Designing a minibinder for the ABM domain of NP_2262A

A lone tyrosine offers its hydroxyl amid the methionines and phenylalanines of this site, where strands meet helices and arginines line the rim. The target is the ABM domain of the putative heme-binding protein NP_2262A from Natronomonas pharaonis.

Target sequence: GTMGMFYTVKPDYREDFVETFDEVGGLLADMDGHLETQLMVNEDDENDMFIASQWRDKEAAMAFFRSDAFRETVEYGREVLADRPRHVF

Starting binder, 72 residues: SEEVFKKLEKTILDSLKEMRKKNPSVTRPMAFWRLGLQVPYFFEENGVEDKKLKKELFDYTFDVIEDWFENN

Predicted structure:
């Protein structure tokens, strides 16, 4: 299934956020059970972004979210995000 | 230290109840993603700075979520 999350990024950290996303995307591309994860930028407000993530295997998704890689990314994200992320179904 | 684990547990449980109230279709992976993203804010709000403790609290978050879905 597909999951999504809205992010609002501090303007000074937009490039850093995109670079971090690309790095995580590299890790995800090698994970069995992962299909696709995409970053979409709001054309009307470039600091508003949406990440959609599609997984074949729910257990694989949960394993990623428990991983050290995700934890480190989330800790870094606190420094660069303007607001708490908001999820959609 | 035990107090901070109990406080985190309460925070996560309250959040899970709110998530399900707003969206009855919330799943385990959705909860993992959303609540995992909230944990650094909990660290900041509660003065948690120790790297080992942060990892333990992060890991515990997902145990709380799993237990909740098993029983609710």
């Amino acid at each position: 299934g597909t999951m999504g999350m809205f992010y609002t990024v501090k303007p000074d950290y937009r490039e850093d956020f995109v670079e971090t996303f690309d790095e995580v995307g590299g890790l995800l591309a090698d994970m069995d059970g992962h299909l696709e994860t995409q970053l979409m930028v709001n054309e009307d407000d470039e600091n508003d972004m949406f990440i959609a993530s599609q997984w074949r295997d729910k257990e694989a998704a949960m394993a990623f979210f428990r991983s050290d890689a995700f934890r480190e990314t989330v800790e870094y994200g606190r420094e660069v995000l303007a607001d708490r992320p908001r999820h959609v179904f | 230290s035990e107090e901070v684990f109990k406080k985190l547990e309460k925070t996560i449980l309250d959040s899970l109840k709110e998530m399900r109230k707003k969206n009855p279709s919330v799943t385990r992976p959705m909860a993992f993603w959303r609540l995992g993203l909230q944990v650094p804010y909990f660290f900041e709000e509660n003065g948690v700075e120790d790297k080992k403790l942060k990892k333990e609290l992060f890991d515990y978050t997902f145990d709380v979520i799993e237990d909740w879905f098993e029983n609710n």

The binder lays its second helix across the site, with its Trp33 hydrogen bonded to that tyrosine, Tyr7. Its third helix runs along the target's Phe65, Arg66, Phe70 and Arg71. Every structure here is a model, and every verdict on binding is predicted from the modeled interface rather than measured. Each mutant is made from and compared with the parent, meaning the best design so far.

1. What does K22Q do at the end of the binder's first helix? The mutant ranks level with the parent and is not kept. Lys22 has no settled partner, and the neutral glutamine only grazes the target's His87 and Phe89. Elsewhere, binder Glu44 loses its salt bridge to target Arg78, with no evident net cost.

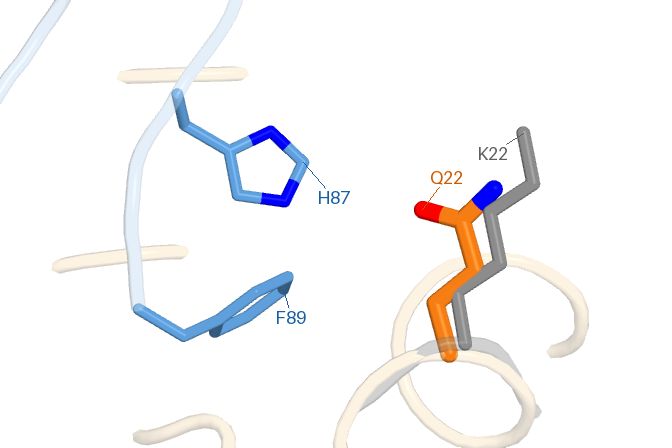
K22Q beside target His87 and Phe89, with the old side chain gray, the new one orange and target residues blue. In every panel, a dashed line is a polar contact in that particular model; only those that persist from model to model count as bonds in the text.

2. How does N23G fare in the loop that follows? It is computed to be neutral, so the parent stays. Glycine gives up the side chain that rests on the target's Phe89, but the binder's Pro24 now meets that ring, which may make up the difference.

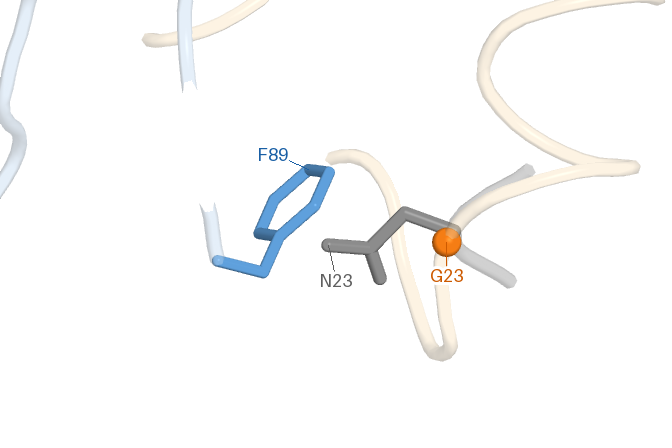
N23G next to the target's Phe89.

3. What happens when W33Y and E44Y in the second helix join K55E in the third? This mutant is expected to be a much weaker binder. In the parent, Trp33 sits in the target's hydrophobic pocket, while Glu44 and Lys55 pair with target Arg78 and Asp68. The charge reversal could repel Asp68, but the mutant cannot be placed reliably, and no single mutation can be blamed.

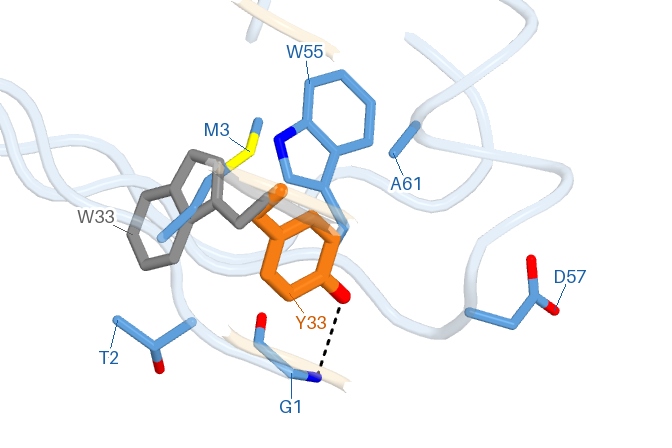
W33Y, with the old binder laid onto the new pose, near target Met3, Trp55, Asp57 and Ala61.

4. And if W33Y comes with neighboring R34T and the loop mutation T27Y? The combination ranks lower. Tyr33 keeps the hydrogen bond to target Tyr7 but no longer reaches Gly4, Ile51 or Ser53. Thr34 lies against target Met5 and His87 without the arginine's hydrogen bonds to His87 and the Pro85 backbone, and Tyr27 only skims the target's N-terminus. Either set of losses could contribute.

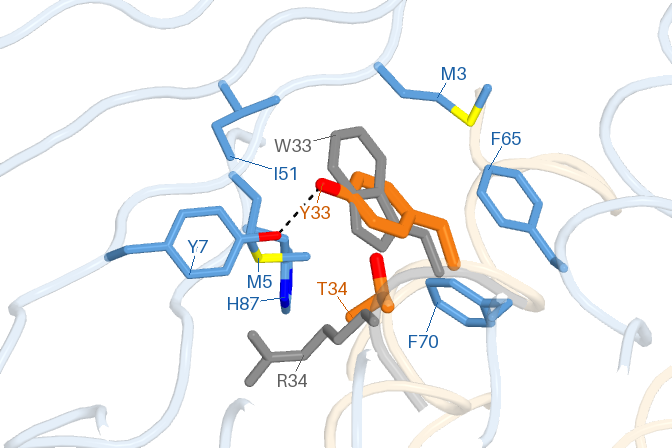
W33Y and R34T among target Met5, Tyr7, Ile51, Phe65 and His87.

5. What comes of R28F, at the start of the second helix? It is computed to be strongly unfavorable. Arg28 leans on the target's Met62, seemingly a reasonable partner for phenylalanine, yet the mutant has no trustworthy bound arrangement. A rigid ring may fit less easily than a flexible chain, though there are no contacts to confirm it.

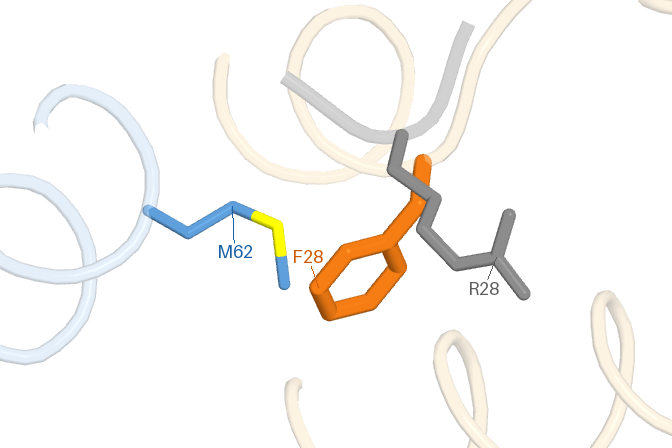
R28F beside the target's Met62.

6. How do K22Q and the second-helix mutations F32A and R34Y act together? They are expected to enhance affinity, and the mutant becomes the parent. Ala32 still meets target Met62 and Phe65 but withdraws from Arg66. Tyr34 trades the arginine's hydrogen bonds for packing against target Met5 as well as His87, and binder Arg28 gains a salt bridge to target Glu59. Since K22Q alone is neutral, the benefit probably comes from less bulk at position 32, a ring at 34, or both.

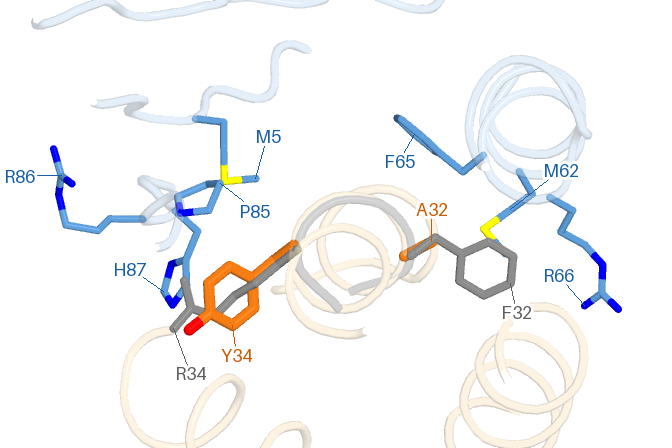
R34Y and F32A with target Met5, Met62, Phe65, Arg66 and His87.

7. What does A32I make of the same spot in the second helix? It ranks far lower. Isoleucine keeps target Met62 and Phe65 and adds Arg66, but binder Leu37 leaves target Phe70, and the binder's polar links to Glu59 and Arg84 disappear. The branched side chain plausibly acts as a wedge where the helix needs to lie close.

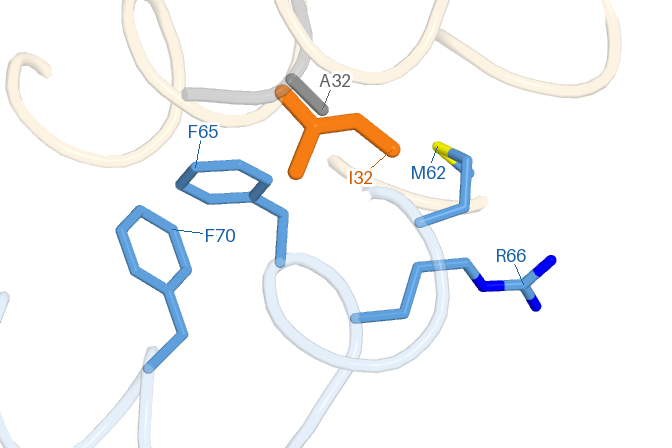
A32I facing target Met62, Phe65, Arg66 and Phe70.

8. What follows from P29V in the second helix with F58D and E66W in the third? The trio is expected to reduce affinity sharply. The binder shifts, and Val29 meets target Ser53, Trp55 and Phe65 instead of the proline's Met3, Lys58, Ala61 and Met62. Trp66 spreads from target Met62 over much of that vacated patch, while Asp58 forms a salt bridge with target Arg71 but abandons Phe70. The new contacts apparently cannot replace the original seating.

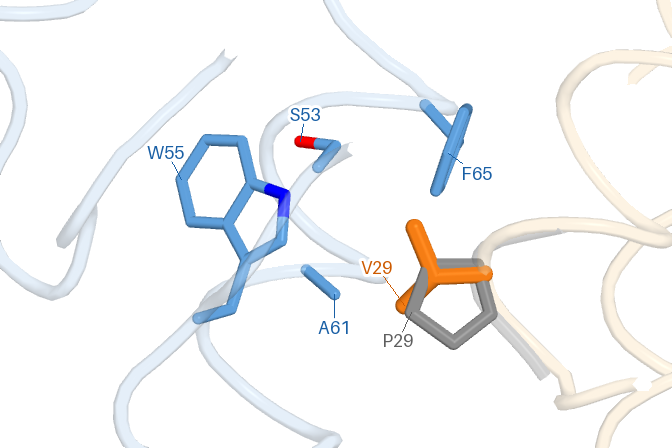
P29V, with the old binder laid onto the new pose, near target Ser53, Trp55, Ala61 and Phe65.

9. How does W33Y behave on its own? Predicted affinity is essentially unchanged, and the parent keeps tryptophan. The smaller ring loses target Gly4, Ile51 and Ser53 but holds Met3, Met5, Phe65, Phe70 and the hydrogen bond to Tyr7. This suggests that the earlier W33Y combinations suffer from their other mutations, although their parent is different.

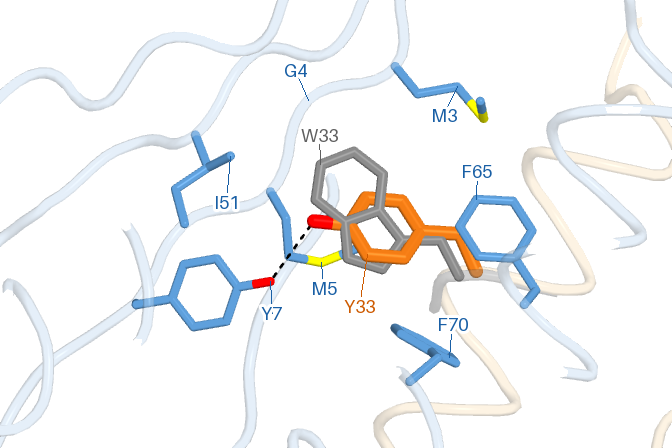
W33Y surrounded by target Met3, Met5, Tyr7, Phe65 and Phe70.

10. Does Q22V, in the first helix, make a difference? The ranking hardly moves, and glutamine stays. Valine settles against the target's Phe89, which glutamine only brushes, but a small hydrophobic contact at this edge of the interface seems to be worth little.

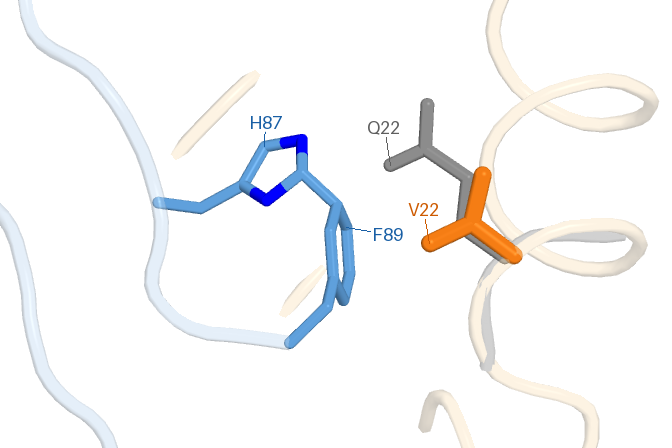
Q22V near target His87 and Phe89.

11. What is the effect of R28Y at the head of the second helix? The mutant is expected to be a weaker binder. Tyrosine stays on target Met62 but cannot keep the salt bridge to Glu59, and the binder's Pro29 and Glu66 both come off Met62. Together with R28F, this suggests that aromatic bulk suits the corner poorly.

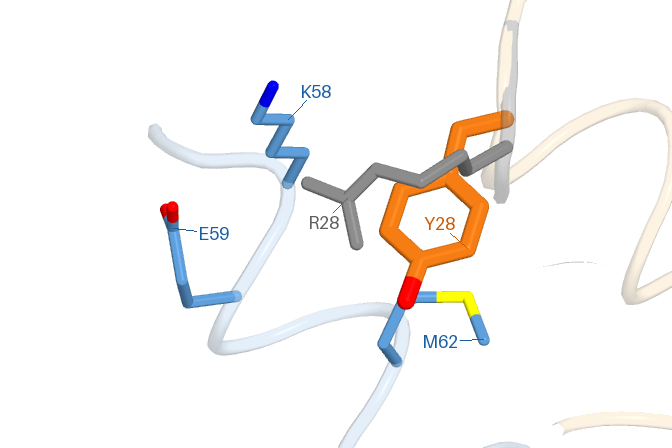
R28Y with target Lys58, Glu59 and Met62.

12. How does the design respond to W33E, midway along that helix? The mutation is computed to be unfavorable. Of the tryptophan's partners on the target, glutamate retains only Met5 and Phe65, and the hydrogen bond to Tyr7 is gone. Leaving a greasy pocket underfilled and placing a charge in it are both likely costs.

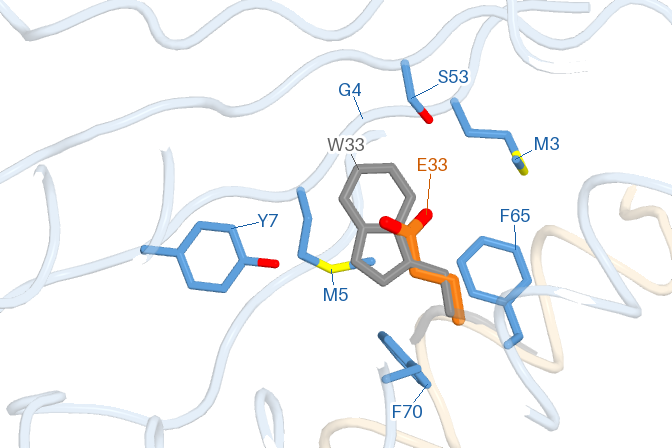
W33E among target Met3, Met5, Tyr7, Phe65 and Phe70.

13. Where does R28T leave the design? It ranks slightly higher and is carried forward. Threonine keeps the contact with target Met62 and forgoes the Glu59 salt bridge, so that bridge appears dispensable. In the binder's third helix, Phe62 gains target Met62 and Phe70, and Glu66 pairs with target Arg66. A compact residue at position 28 may let that helix settle closer.

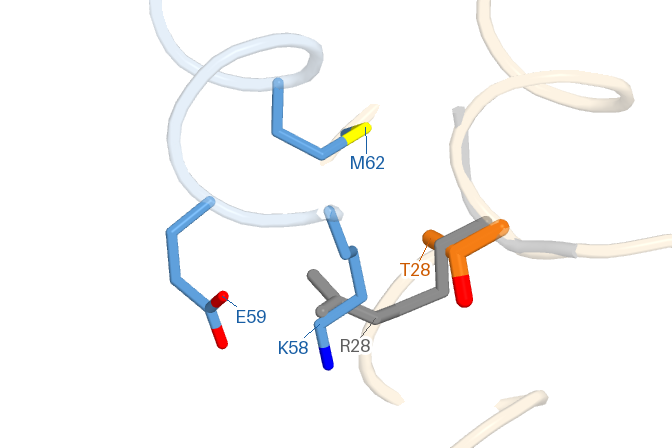
R28T alongside target Lys58, Glu59 and Met62.

14. What about Y34N in the second helix? It is expected to reduce affinity. Asparagine stays against the target's His87 and even hydrogen bonds to it, but loses the tyrosine's contact with Met5. A broad ring spanning both residues seems more useful than a polar link, which supports a role for R34Y in the sixth mutant.

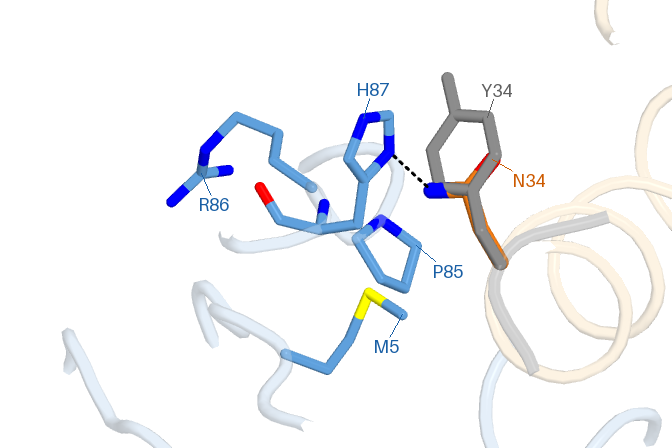
Y34N with target Met5, Pro85, Arg86 and His87.

15. How do N23Q in the loop, L37M in the second helix and F58E in the third add up? They are computed to be neutral overall, and none is kept. Gln23 loosens the hold on target Phe89, and Met37 keeps the leucine's target partners except Met5. Glu58 loses target Phe70 and forms a salt bridge with Arg71, but sits near the like-charged Glu75. Gains and losses may cancel.

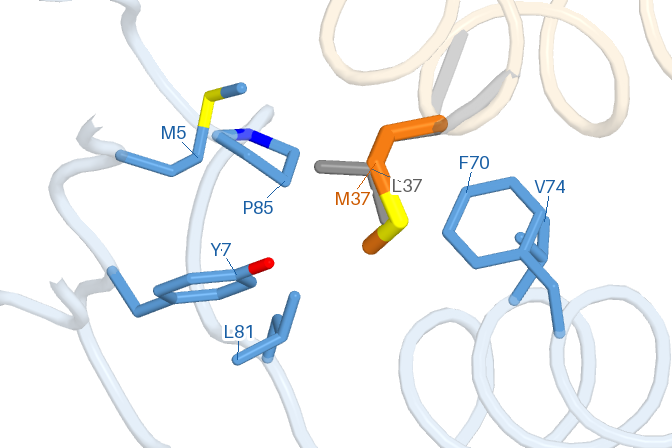
L37M amid target Met5, Tyr7, Phe70, Val74 and Pro85.

16. What does Y41W bring to the far end of the second helix? The mutant ranks alongside the parent, which stands. Tryptophan keeps target Arg78 and Arg84 and extends to Leu81, Asp83 and Pro85. Meanwhile the binder's Val26 and Met30 slip off target Phe89, possibly offsetting the wider coverage.

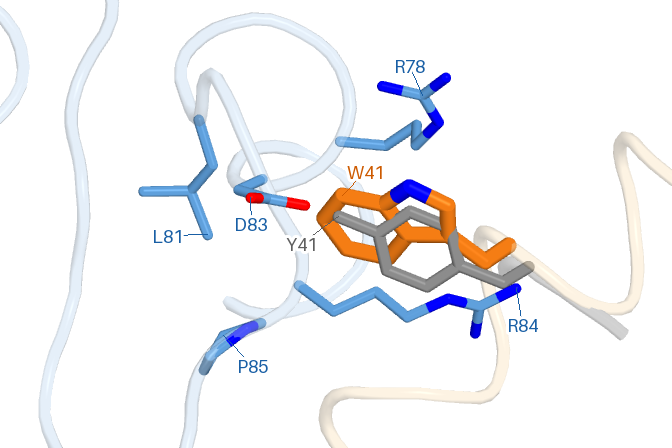
Y41W against target Arg78, Leu81, Asp83, Arg84 and Pro85.

17. And when Y41W is joined by P29W in the same helix and E66L in the third? The result is computed to be highly unfavorable. Trp29 adds the target's N-terminus, Trp55 and Met62 to the proline's contacts, but binder Thr28 and Ala32 lose target Met62 and Phe65, respectively. Leu66 cannot keep the salt bridge to target Arg66. As Y41W alone is neutral, crowding at position 29 or the lost charge pair is the likelier cause.

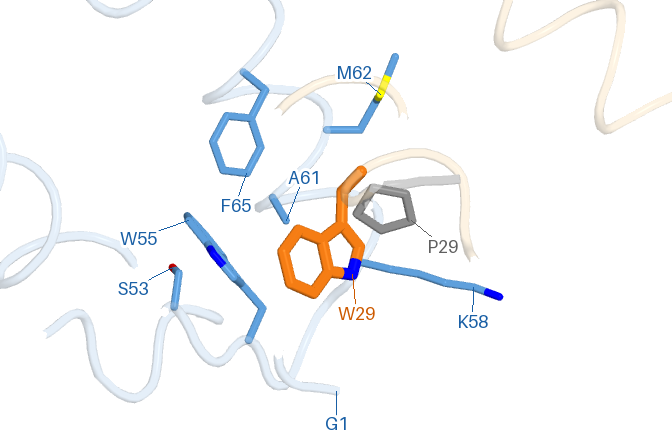
P29W near target Gly1, Trp55, Lys58, Ala61, Met62 and Phe65.

18. How does L37A fare in the middle of the second helix? This mutant is expected to be a slightly stronger binder and becomes the parent. Leucine touches target Met5, Tyr7, Phe70, Val74 and Pro85, whereas alanine keeps only Pro85, so its own contacts do not explain the gain. Binder Pro40 and Tyr41 newly reach target Glu75 and Pro85, hinting that the helix sits closer.

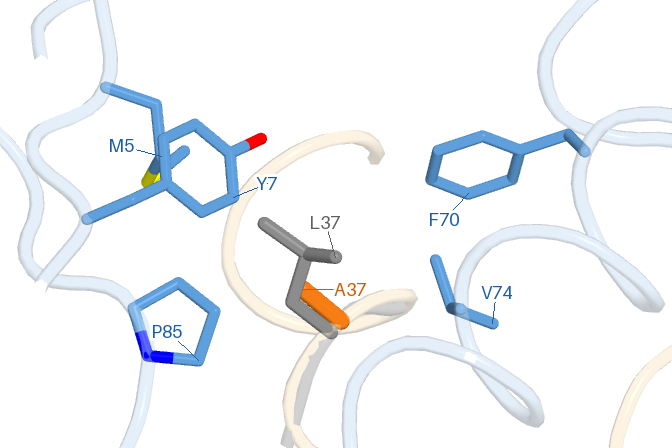
L37A with target Met5, Tyr7, Phe70, Val74 and Pro85.

19. What do M30E, A37S and Y41W, all in the second helix, do together? They are expected to leave affinity about where it is, and the parent is retained. Glu30 keeps target Met3 but loses Phe89, Ser37 meets target Pro85 just as alanine does, and Trp41 again spreads over the target's loop. Small opposing effects could be hidden in the total.

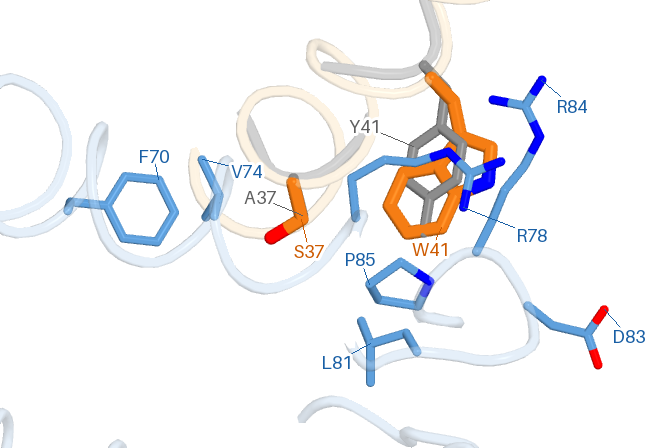
Y41W and A37S beside target Arg78, Leu81, Asp83, Arg84 and Pro85.

The best design overall is the eighteenth mutant, which carries K22Q, R28T, F32A, R34Y and L37A. It ranks far higher than the start, and its interface is modeled with confidence.

Final sequence: SEEVFKKLEKTILDSLKEMRKQNPSVTTPMAAWYLGAQVPYFFEENGVEDKKLKKELFDYTFDVIEDWFENN

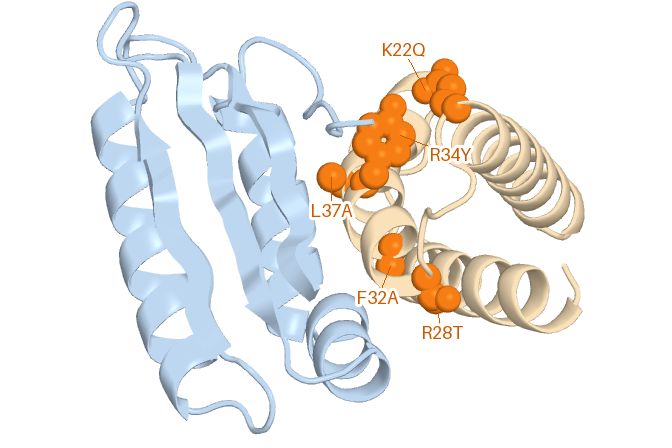
The whole final complex, with the target pale blue, the binder pale orange and the side chains that differ from the start as orange spheres.

What, then, does this target want from a binder? The predictions favor a closely seated helix with two neighboring aromatic residues. Binder position 33 takes tryptophan or tyrosine, filling the pocket of target Met3, Met5, Phe65 and Phe70 while hydrogen bonding to Tyr7. Position 34 does best with tyrosine across target Met5 and His87. Around them the models prefer compact side chains: alanine at 32 and, by slight margins, threonine at 28 and alanine at 37.

The best design also keeps Pro29, sets Phe58 and Phe62 against target Phe70, and answers target Arg84 with Glu45 and target Arg66 with Asp63 and Glu66, though none of these is tested alone. Binder positions 22, 23 and 41 appear tolerant. The predictions argue against rings at 28, isoleucine at 32, glutamate at 33 and short polar residues at 34, and, less certainly, against replacing Pro29. Throughout, they seem to reward the fit of the whole helix more than the reach of any one side chain.